Designing a nanobody against a DUF4387 domain protein

A leucine stands out on one helix of the target, a DUF4387 domain-containing protein from Hippea: a greasy side chain among glutamates, lysine and arginine. All structures and outcomes here come from computation, not from experiment.

Target: MRLKEAVKVLRSKNAGVWHITIDIVFKSEELYERAKLRLNRDFFKKLYKREDLMYFECDGINTLKVSFLRDASAGSLSDTDCLGANFYIPLLDVEI

Starting nanobody: EVQLVESGGGLVQAGGSLRLSCVASGITIDSSRMAWYRQPPGNERDWVATISPKGTYYADSVKGRFTVSRDNAKNTLYLQMNSLEPEDTATYYCWDADHQIWGQGTLVTVSS

Co-folded model of the target and the binder:
């Protein structure tokens, strides 16, 4: 199944000027545990090409959180997404 | 060398039972998040069951018929498959999520 079918929240946003935070909230514990068969820290590091990517498993609320540095600061001339709202898009079709 | 080796597949009549085994070598699986997947002929590989320290989880299509378990002393993952249906025909794969490795697969064929 695709990740977008398993989540009730899949969202990215700015965390200050230089960071992105992505929240991945699953519909159930079953789907959260299924997703963790395929999703881990190394998966996100490869997808976003960030060695310093932060990865958290929030088991009590069936949530994965990732945070990493942007390529361009929010609102700068090279910034193609000033609100940081589109960084979740590569995750939509990930197979779990 | 790290590997997972599945066994126990074969031909079985509808309504029958099989037990699949997945023996791990080069790693221990006693606290790993592990799963069974299956690939029906001509279709995508699909999730069947998960075992983790938190519990066991099953796809809706197999709930009540399949049971995943492990024997830490034998370093082996099991899938007990009961009340088999022709739709269960597939190659079954063992997956260790913590080590990110697949087994080779074992073919299960359920005849009507």
């Amino acid at each position: 199944m695709r990740l977008k079918e398993a989540v009730k929240v899949l969202r990215s946003k700015n965390a200050g000027v230089w960071h992105i935070t992505i929240d991945i909230v699953f519909k159930s514990e079953e789907l959260y545990e299924r997703a963790k068969l395929r999703l881990n820290r190394d998966f996100f590091k490869k997808l976003y090409k960030r060695e310093d990517l932060m990865y958290f498993e929030c088991d009590g609320i069936n949530t994965l959180k990732v945070s990493f540095l942007r390529d361009a600061s929010a609102g700068s001339l090279s910034d193609t997404d000033c609100l940081g709202a589109n960084f979740y898009i590569p995750l939509l079709d990930v197979e779990i | 060398e790290v590997q997972l080796v599945e066994s126990g597949g074969g031909l079985v009549q509808a309504g029958g039972s099989l037990r699949l085994s997945c023996v791990a070598s080069g790693i221990t699986i006693d606290s790993s998040r592990m799963a069974w997947y299956r690939q029906p002929p001509g279709n995508e590989r699909d999730w069947v069951a998960t075992i983790s320290p938190k519990g066991t989880y099953y796809a809706d299509s197999v709930k009540g018929r399949f049971t995943v378990s492990r024997d830490n002393a034998k370093n082996t993952l099991y899938l007990q498959m009961n009340s088999l249906e022709p739709e269960d025909t597939a190659t079954y794969y063992c997956w260790d999520a913590d080590h990110q490795i697949w087994g080779q697969g074992t073919l299960v064929t359920v005849s009507s």

Numbering is sequential along each chain, rather than by an antibody scheme. The binder's Arg33, Ala35, Tyr37, Trp95 and Ala97 initially surround that leucine, the target's Leu37, while its CDR2 loop faces the target's Glu29, Glu30 and Glu33. Each step mutates the parent sequence, the best design so far. Mutated residues are always the binder's, and their contacts are the target's.

1. What happens on mutating threonine 50 to tyrosine, tyrosine 57 to asparagine and tyrosine 58 to glutamate? In CDR2, Tyr57 lies against all three glutamates, Thr50 grazes Leu37, and Tyr58 grazes Glu30. Prediction: A large loss, with no reliable pose. Crowding near Leu37, a missing ring and added negative charge could each contribute.

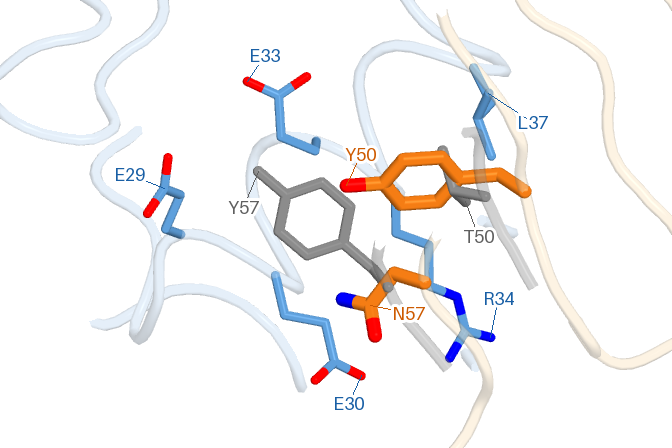
Tyrosine 57 to asparagine and threonine 50 to tyrosine by target Glu29, Glu30, Glu33, Arg34 and Leu37, with old side chains gray, new ones orange and target residues blue. Only one of the repeated predictions is pictured each time, with dashes for its possible hydrogen bonds; the text goes by what most predictions agree on, which may be fewer bonds.

2. What about arginine 33 to lysine, threonine 50 to valine and serine 52 to proline? CDR1's Arg33 forms a salt bridge with Glu33 and touches Lys36 and Leu37; Thr50 and Ser52 brush Leu37 and Glu33, respectively. Prediction: The calculation strongly disfavors them, and docking becomes uncertain. Lysine keeps the charge but has less reach, while proline may distort CDR2.

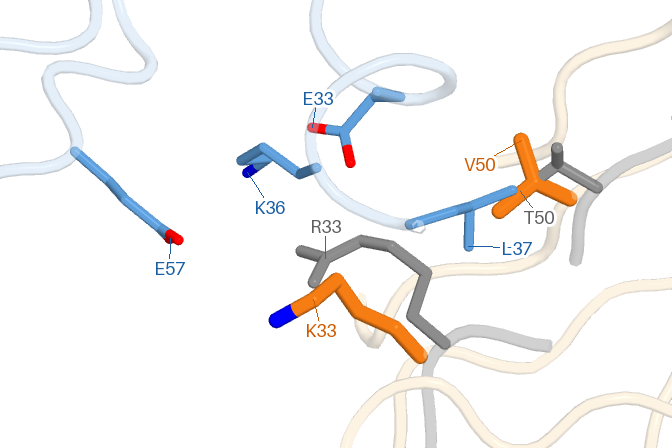
Arginine 33 to lysine and threonine 50 to valine, with target Glu33, Lys36, Leu37 and Glu57.

3. How do tyrosine 57 to asparagine, tryptophan 95 to glutamate and glutamine 100 to serine fare? Tyr57 covers the glutamates. In CDR3, Trp95 rests on Leu37 and hydrogen-bonds to its backbone, while Gln100 skims Leu37 and Asn40. Prediction: They are predicted to destabilize the complex. The pose shifts: Asn57 hydrogen-bonds to Glu33, Glu95 pairs with Arg38, and Ser100 has no lasting contact. The new polar links apparently cannot replace the packing of two rings.

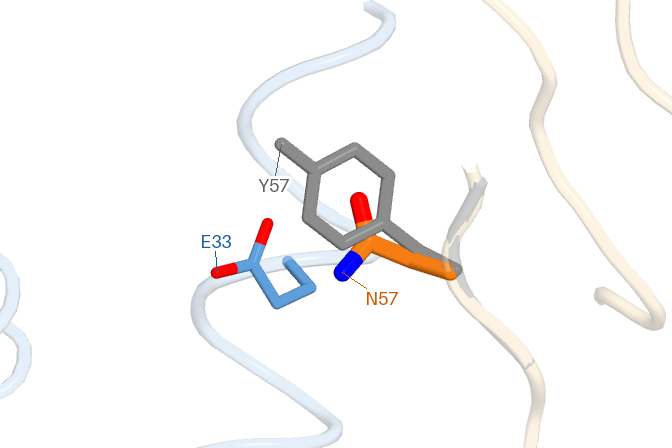
Tyrosine 57 to asparagine by target Glu33, with the old binder laid onto the new pose.

4. What follows from alanine 35 to proline, tyrosine 57 to tryptophan and tyrosine 58 to histidine? Ala35 contacts Leu37, Tyr57 the glutamates, and Tyr58 just reaches Glu30. Prediction: The binder is far less likely to bind, by the model, and finds no dependable position. Proline may disrupt the strand carrying position 35, though no mutation is tested alone.

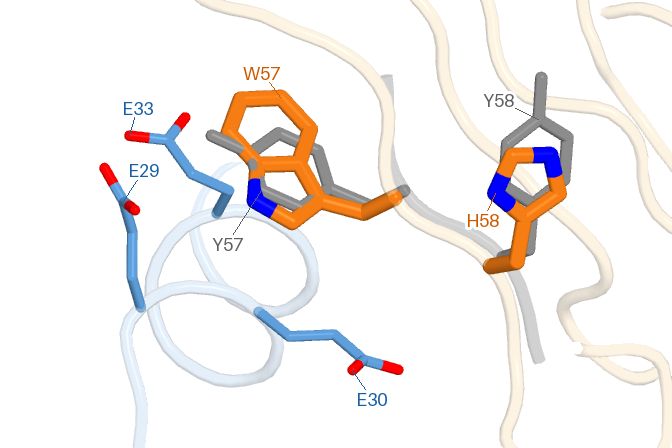
Tyrosine 57 to tryptophan and tyrosine 58 to histidine, with target Glu29, Glu30 and Glu33.

5. What do lysine 54 to arginine and alanine 97 to serine do? CDR2's Lys54 forms salt bridges with Glu29, Glu33 and Asp59, and Ala97 touches Leu37. Prediction: A gain, and this becomes the parent sequence. Arg54 keeps both glutamate bridges and hydrogen-bonds to Asn62 and the Asp59 backbone, while Ser97 stays against Leu37. The binder's Ser52 gains a hydrogen bond to Glu33, though its Asp46 loses a bridge to Arg34. Arginine's broad charged tip plausibly serves more partners, but serine may share the credit.

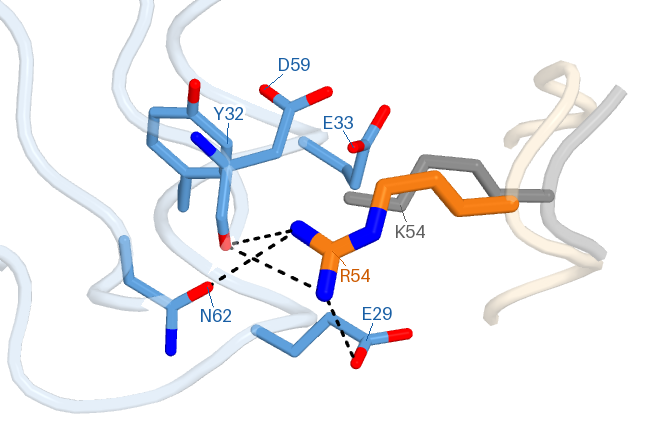
Lysine 54 to arginine, with target Glu29, Tyr32, Glu33, Asp59 and Asn62.

6. What comes of serine 52 to glycine and tyrosine 57 to aspartate? Ser52 bonds to Glu33, and Tyr57 now hydrogen-bonds to Glu29 while covering the glutamates. Prediction: The pair is predicted to destabilize the complex severely, leaving no convincing pose. Glycine removes a hydroxyl, and the acidic patch probably repels aspartate.

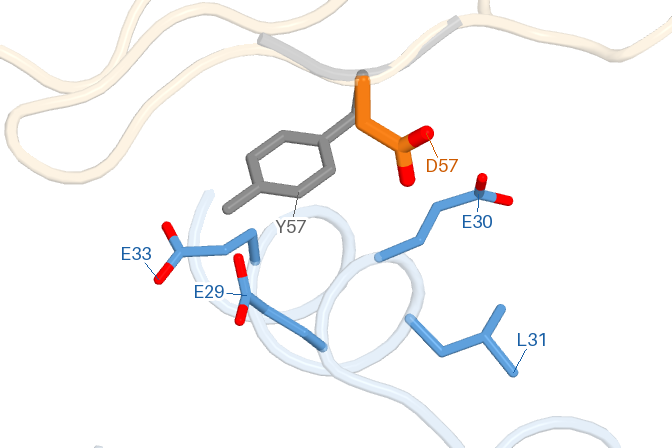
Tyrosine 57 to aspartate, laid onto the parent's pose, with target Glu29, Glu30, Leu31 and Glu33.

7. How does the binder respond to threonine 50 to isoleucine, arginine 54 to threonine and tyrosine 57 to glycine? Thr50 now presses on Leu37, while Arg54 and Tyr57 engage the acidic patch. Prediction: The loss is large, and placement is unreliable. Removing both the positive charge and the ring likely leaves CDR2 little grip.

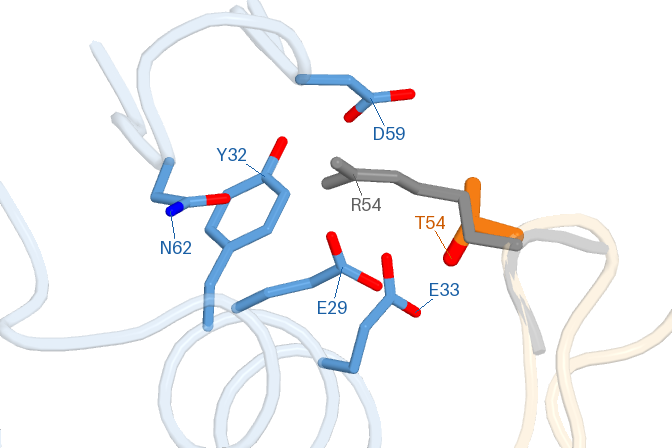
Arginine 54 to threonine, laid onto the parent's pose, with target Glu29, Tyr32, Glu33, Asp59 and Asn62.

8. What about tryptophan 95 to histidine and serine 97 to phenylalanine? Both parent residues touch Leu37, and Trp95 also meets Arg38. Prediction: These are heavily disfavored by the calculation, which settles on no clear arrangement. Histidine offers less greasy surface, and phenylalanine may not fit in serine's space.

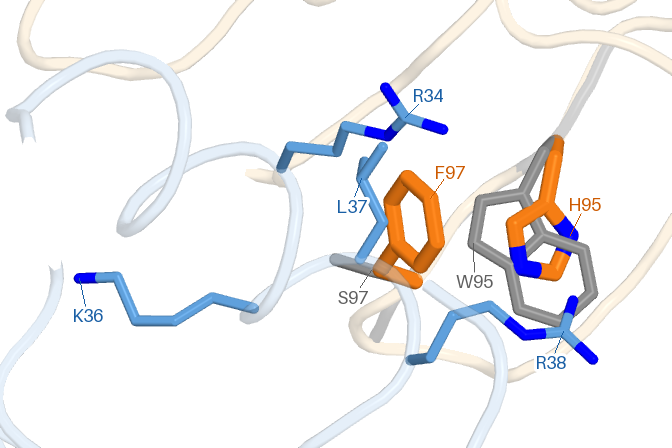
Serine 97 to phenylalanine and tryptophan 95 to histidine, laid onto the parent's pose, with target Arg34, Lys36, Leu37 and Arg38.

9. What is the effect of alanine 35 to threonine and tryptophan 95 to methionine? Both positions border Leu37, with Trp95 bonding to its backbone. Prediction: Binding is much less likely, by the model, and no trustworthy pose emerges. Branched threonine may crowd the leucine, while flexible methionine lacks a ring's flat face.

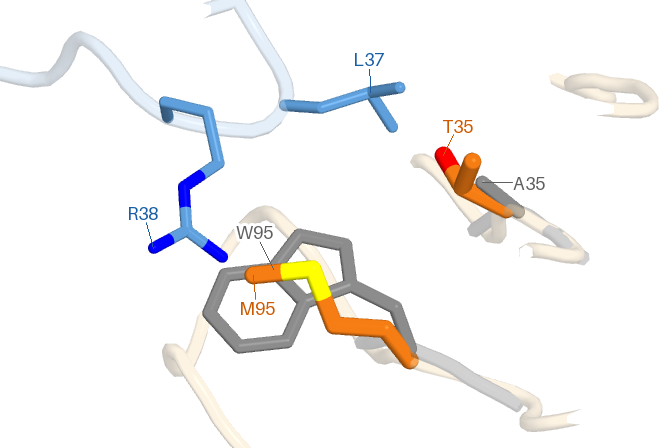
Tryptophan 95 to methionine and alanine 35 to threonine, laid onto the parent's pose, with target Leu37 and Arg38.

10. Where do arginine 54 to proline and serine 97 to lysine lead? Arg54 bridges Glu29 and Glu33, and Ser97 sits against Leu37. Prediction: To a steep loss, without a credible pose. Proline cannot form salt bridges, and lysine brings bulk and positive charge near the target's Lys36 and Arg38.

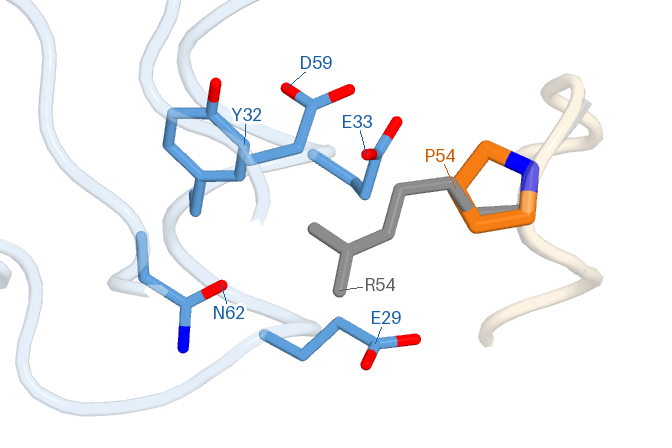
Arginine 54 to proline, laid onto the parent's pose, with target Glu29, Tyr32, Glu33, Asp59 and Asn62.

11. What happens with tyrosine 57 to phenylalanine, tyrosine 58 to aspartate and serine 97 to leucine? Tyr57 bonds to Glu29, Tyr58 brushes Glu30, and Ser97 contacts Leu37. Prediction: The trio is predicted to destabilize the complex greatly, and the docking is in doubt. Aspartate near Glu30 and extra bulk beside Leu37 are both plausible causes.

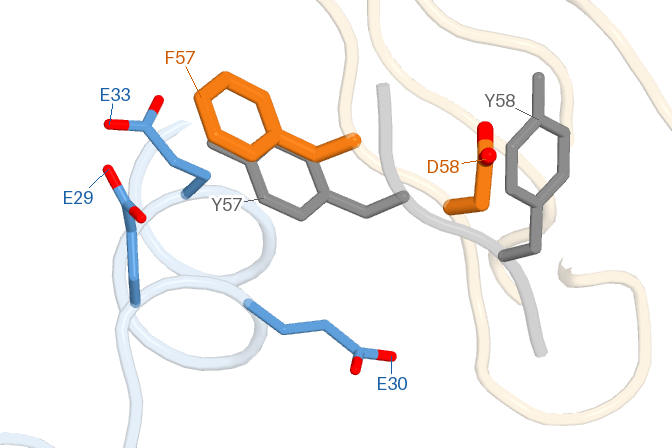
Tyrosine 57 to phenylalanine and tyrosine 58 to aspartate, with target Glu29, Glu30 and Glu33.

12. How about serine 52 to threonine, tyrosine 58 to leucine and serine 97 to phenylalanine? The parent residues meet Glu33, Glu30 (faintly) and Leu37, respectively. Prediction: The calculation sharply disfavors the set and cannot place it reliably. Every large residue at 97 has accompanied a predicted loss, suggesting limited room, although other mutations were always present.

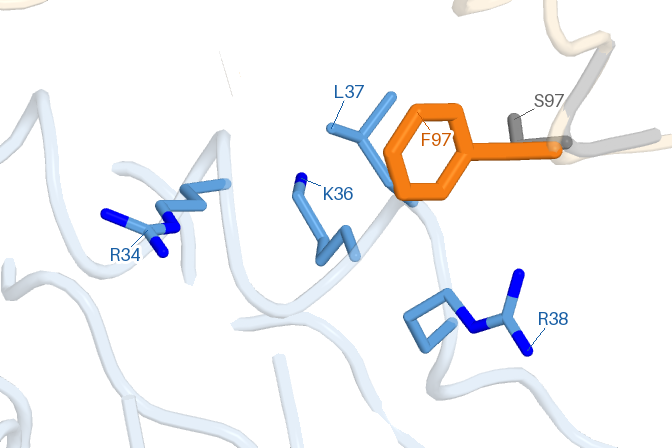
Serine 97 to phenylalanine, laid onto the parent's pose, with target Arg34, Lys36, Leu37 and Arg38.

13. What results from aspartate 30 to serine, tyrosine 57 to phenylalanine and histidine 99 to tyrosine? Of these, only Tyr57 steadily contacts the target, at the glutamates. Prediction: Essentially no change, so the parent sequence stays. Phe57 retains the packing without the Glu29 hydrogen bond, and the other two remain out of contact. The ring seems to matter more than its hydroxyl, which points to the other mutations in step 11.

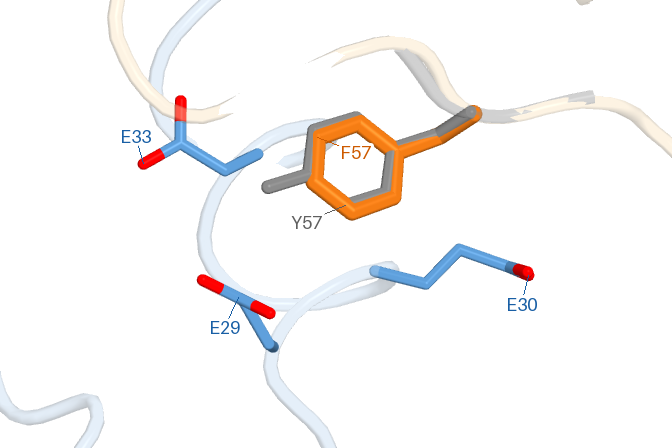
Tyrosine 57 to phenylalanine, with target Glu29, Glu30 and Glu33.

14. What do threonine 50 to alanine, tyrosine 57 to tryptophan and tryptophan 95 to phenylalanine bring? Thr50 touches Leu37, Tyr57 the glutamates, and Trp95 both Leu37 and Arg38. Prediction: They are predicted to stabilize the complex, and all three enter the parent sequence. Each keeps its packing partners, although the hydrogen bonds from 57 and 95 disappear. The binder's Trp47 moves from Glu30 to Leu37, its Asp46 regains Arg34, and its Arg33 trades the target's Glu33 for Glu57. Smaller residues may let Leu37 nestle closer while tryptophan spans the glutamates, but their shares cannot be separated.

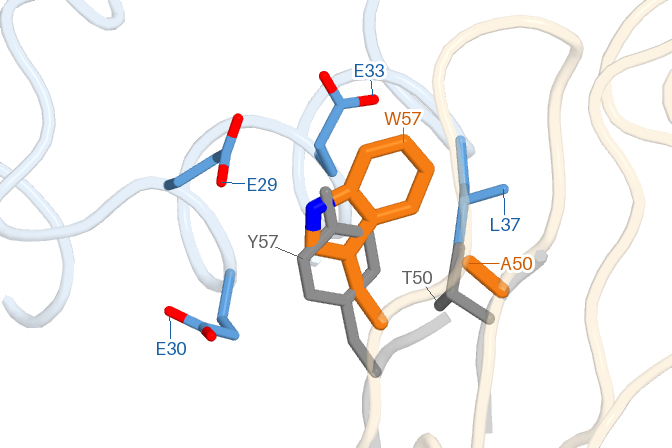
Tyrosine 57 to tryptophan and threonine 50 to alanine, with target Glu29, Glu30, Glu33 and Leu37.

15. What follows from tryptophan 57 to asparagine and glutamine 100 to valine? Trp57 lies across the glutamates, and Gln100 now hydrogen-bonds to the Leu37 backbone. Prediction: The variant is far less likely to bind, by the model, with no well-defined pose. Asparagine probably covers too little surface, and valine's side chain cannot make the bond.

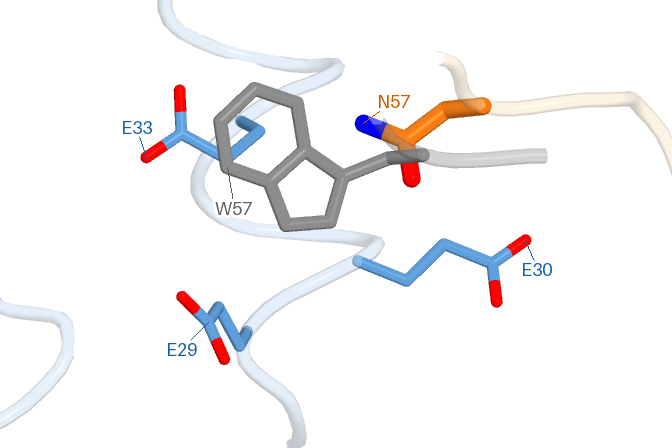
Tryptophan 57 to asparagine, with target Glu29, Glu30 and Glu33.

16. What about serine 31 to asparagine in CDR1 and proline 53 to serine in CDR2? Neither parent residue has a lasting target contact. Prediction: The calculation is about neutral, and the parent sequence is kept. The replacements also stay clear of the target, which likely explains the result.

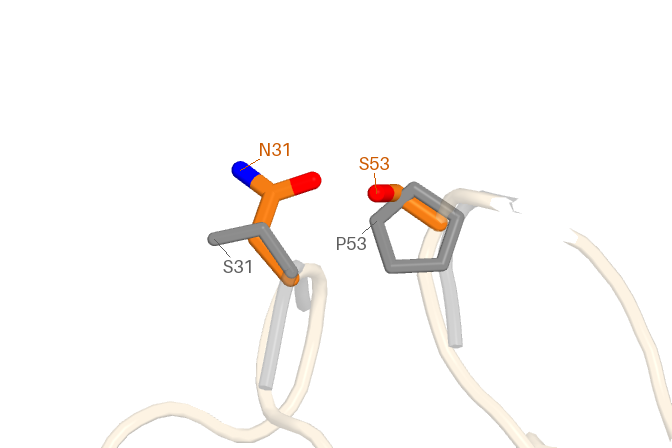
Serine 31 to asparagine and proline 53 to serine, with no target residue close enough to be drawn.

The best design comes from step 14 and carries Ala50, Arg54, Trp57, Phe95 and Ser97. It shows a large predicted gain over the start, with moderate confidence in the modelled interface.

Final nanobody: EVQLVESGGGLVQAGGSLRLSCVASGITIDSSRMAWYRQPPGNERDWVAAISPRGTWYADSVKGRFTVSRDNAKNTLYLQMNSLEPEDTATYYCFDSDHQIWGQGTLVTVSS

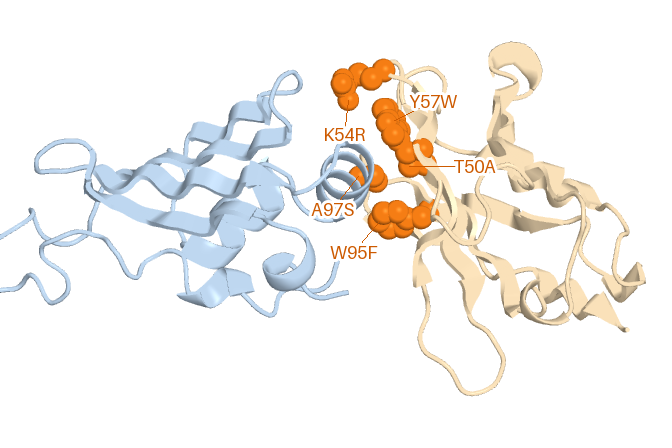
The whole final complex, with the target pale blue, the binder pale orange and side chains that differ from the start as orange spheres.

What does this target want? Around its Leu37, the predictions favor small binder residues at 35, 50 and 97, a hydrophobic ring at 95, and the framework's Tyr37 and Trp47. The binder's Ser97 and Gln100 add hydrogen bonds to the target's backbone. At the acidic patch, they favor arginine at binder position 54 and an aromatic ring at 57. The binder's Arg33, Asp46 and Lys63 supply salt bridges to the target's Glu57, Arg34 and Glu30, respectively.

The predictions argue against enlarging binder positions 35, 50 or 97, removing the rings at 57 or 95, losing the charge at 54, or placing acids at 57 or 58. Because mutations always came in groups, these preferences are inferred from patterns across steps.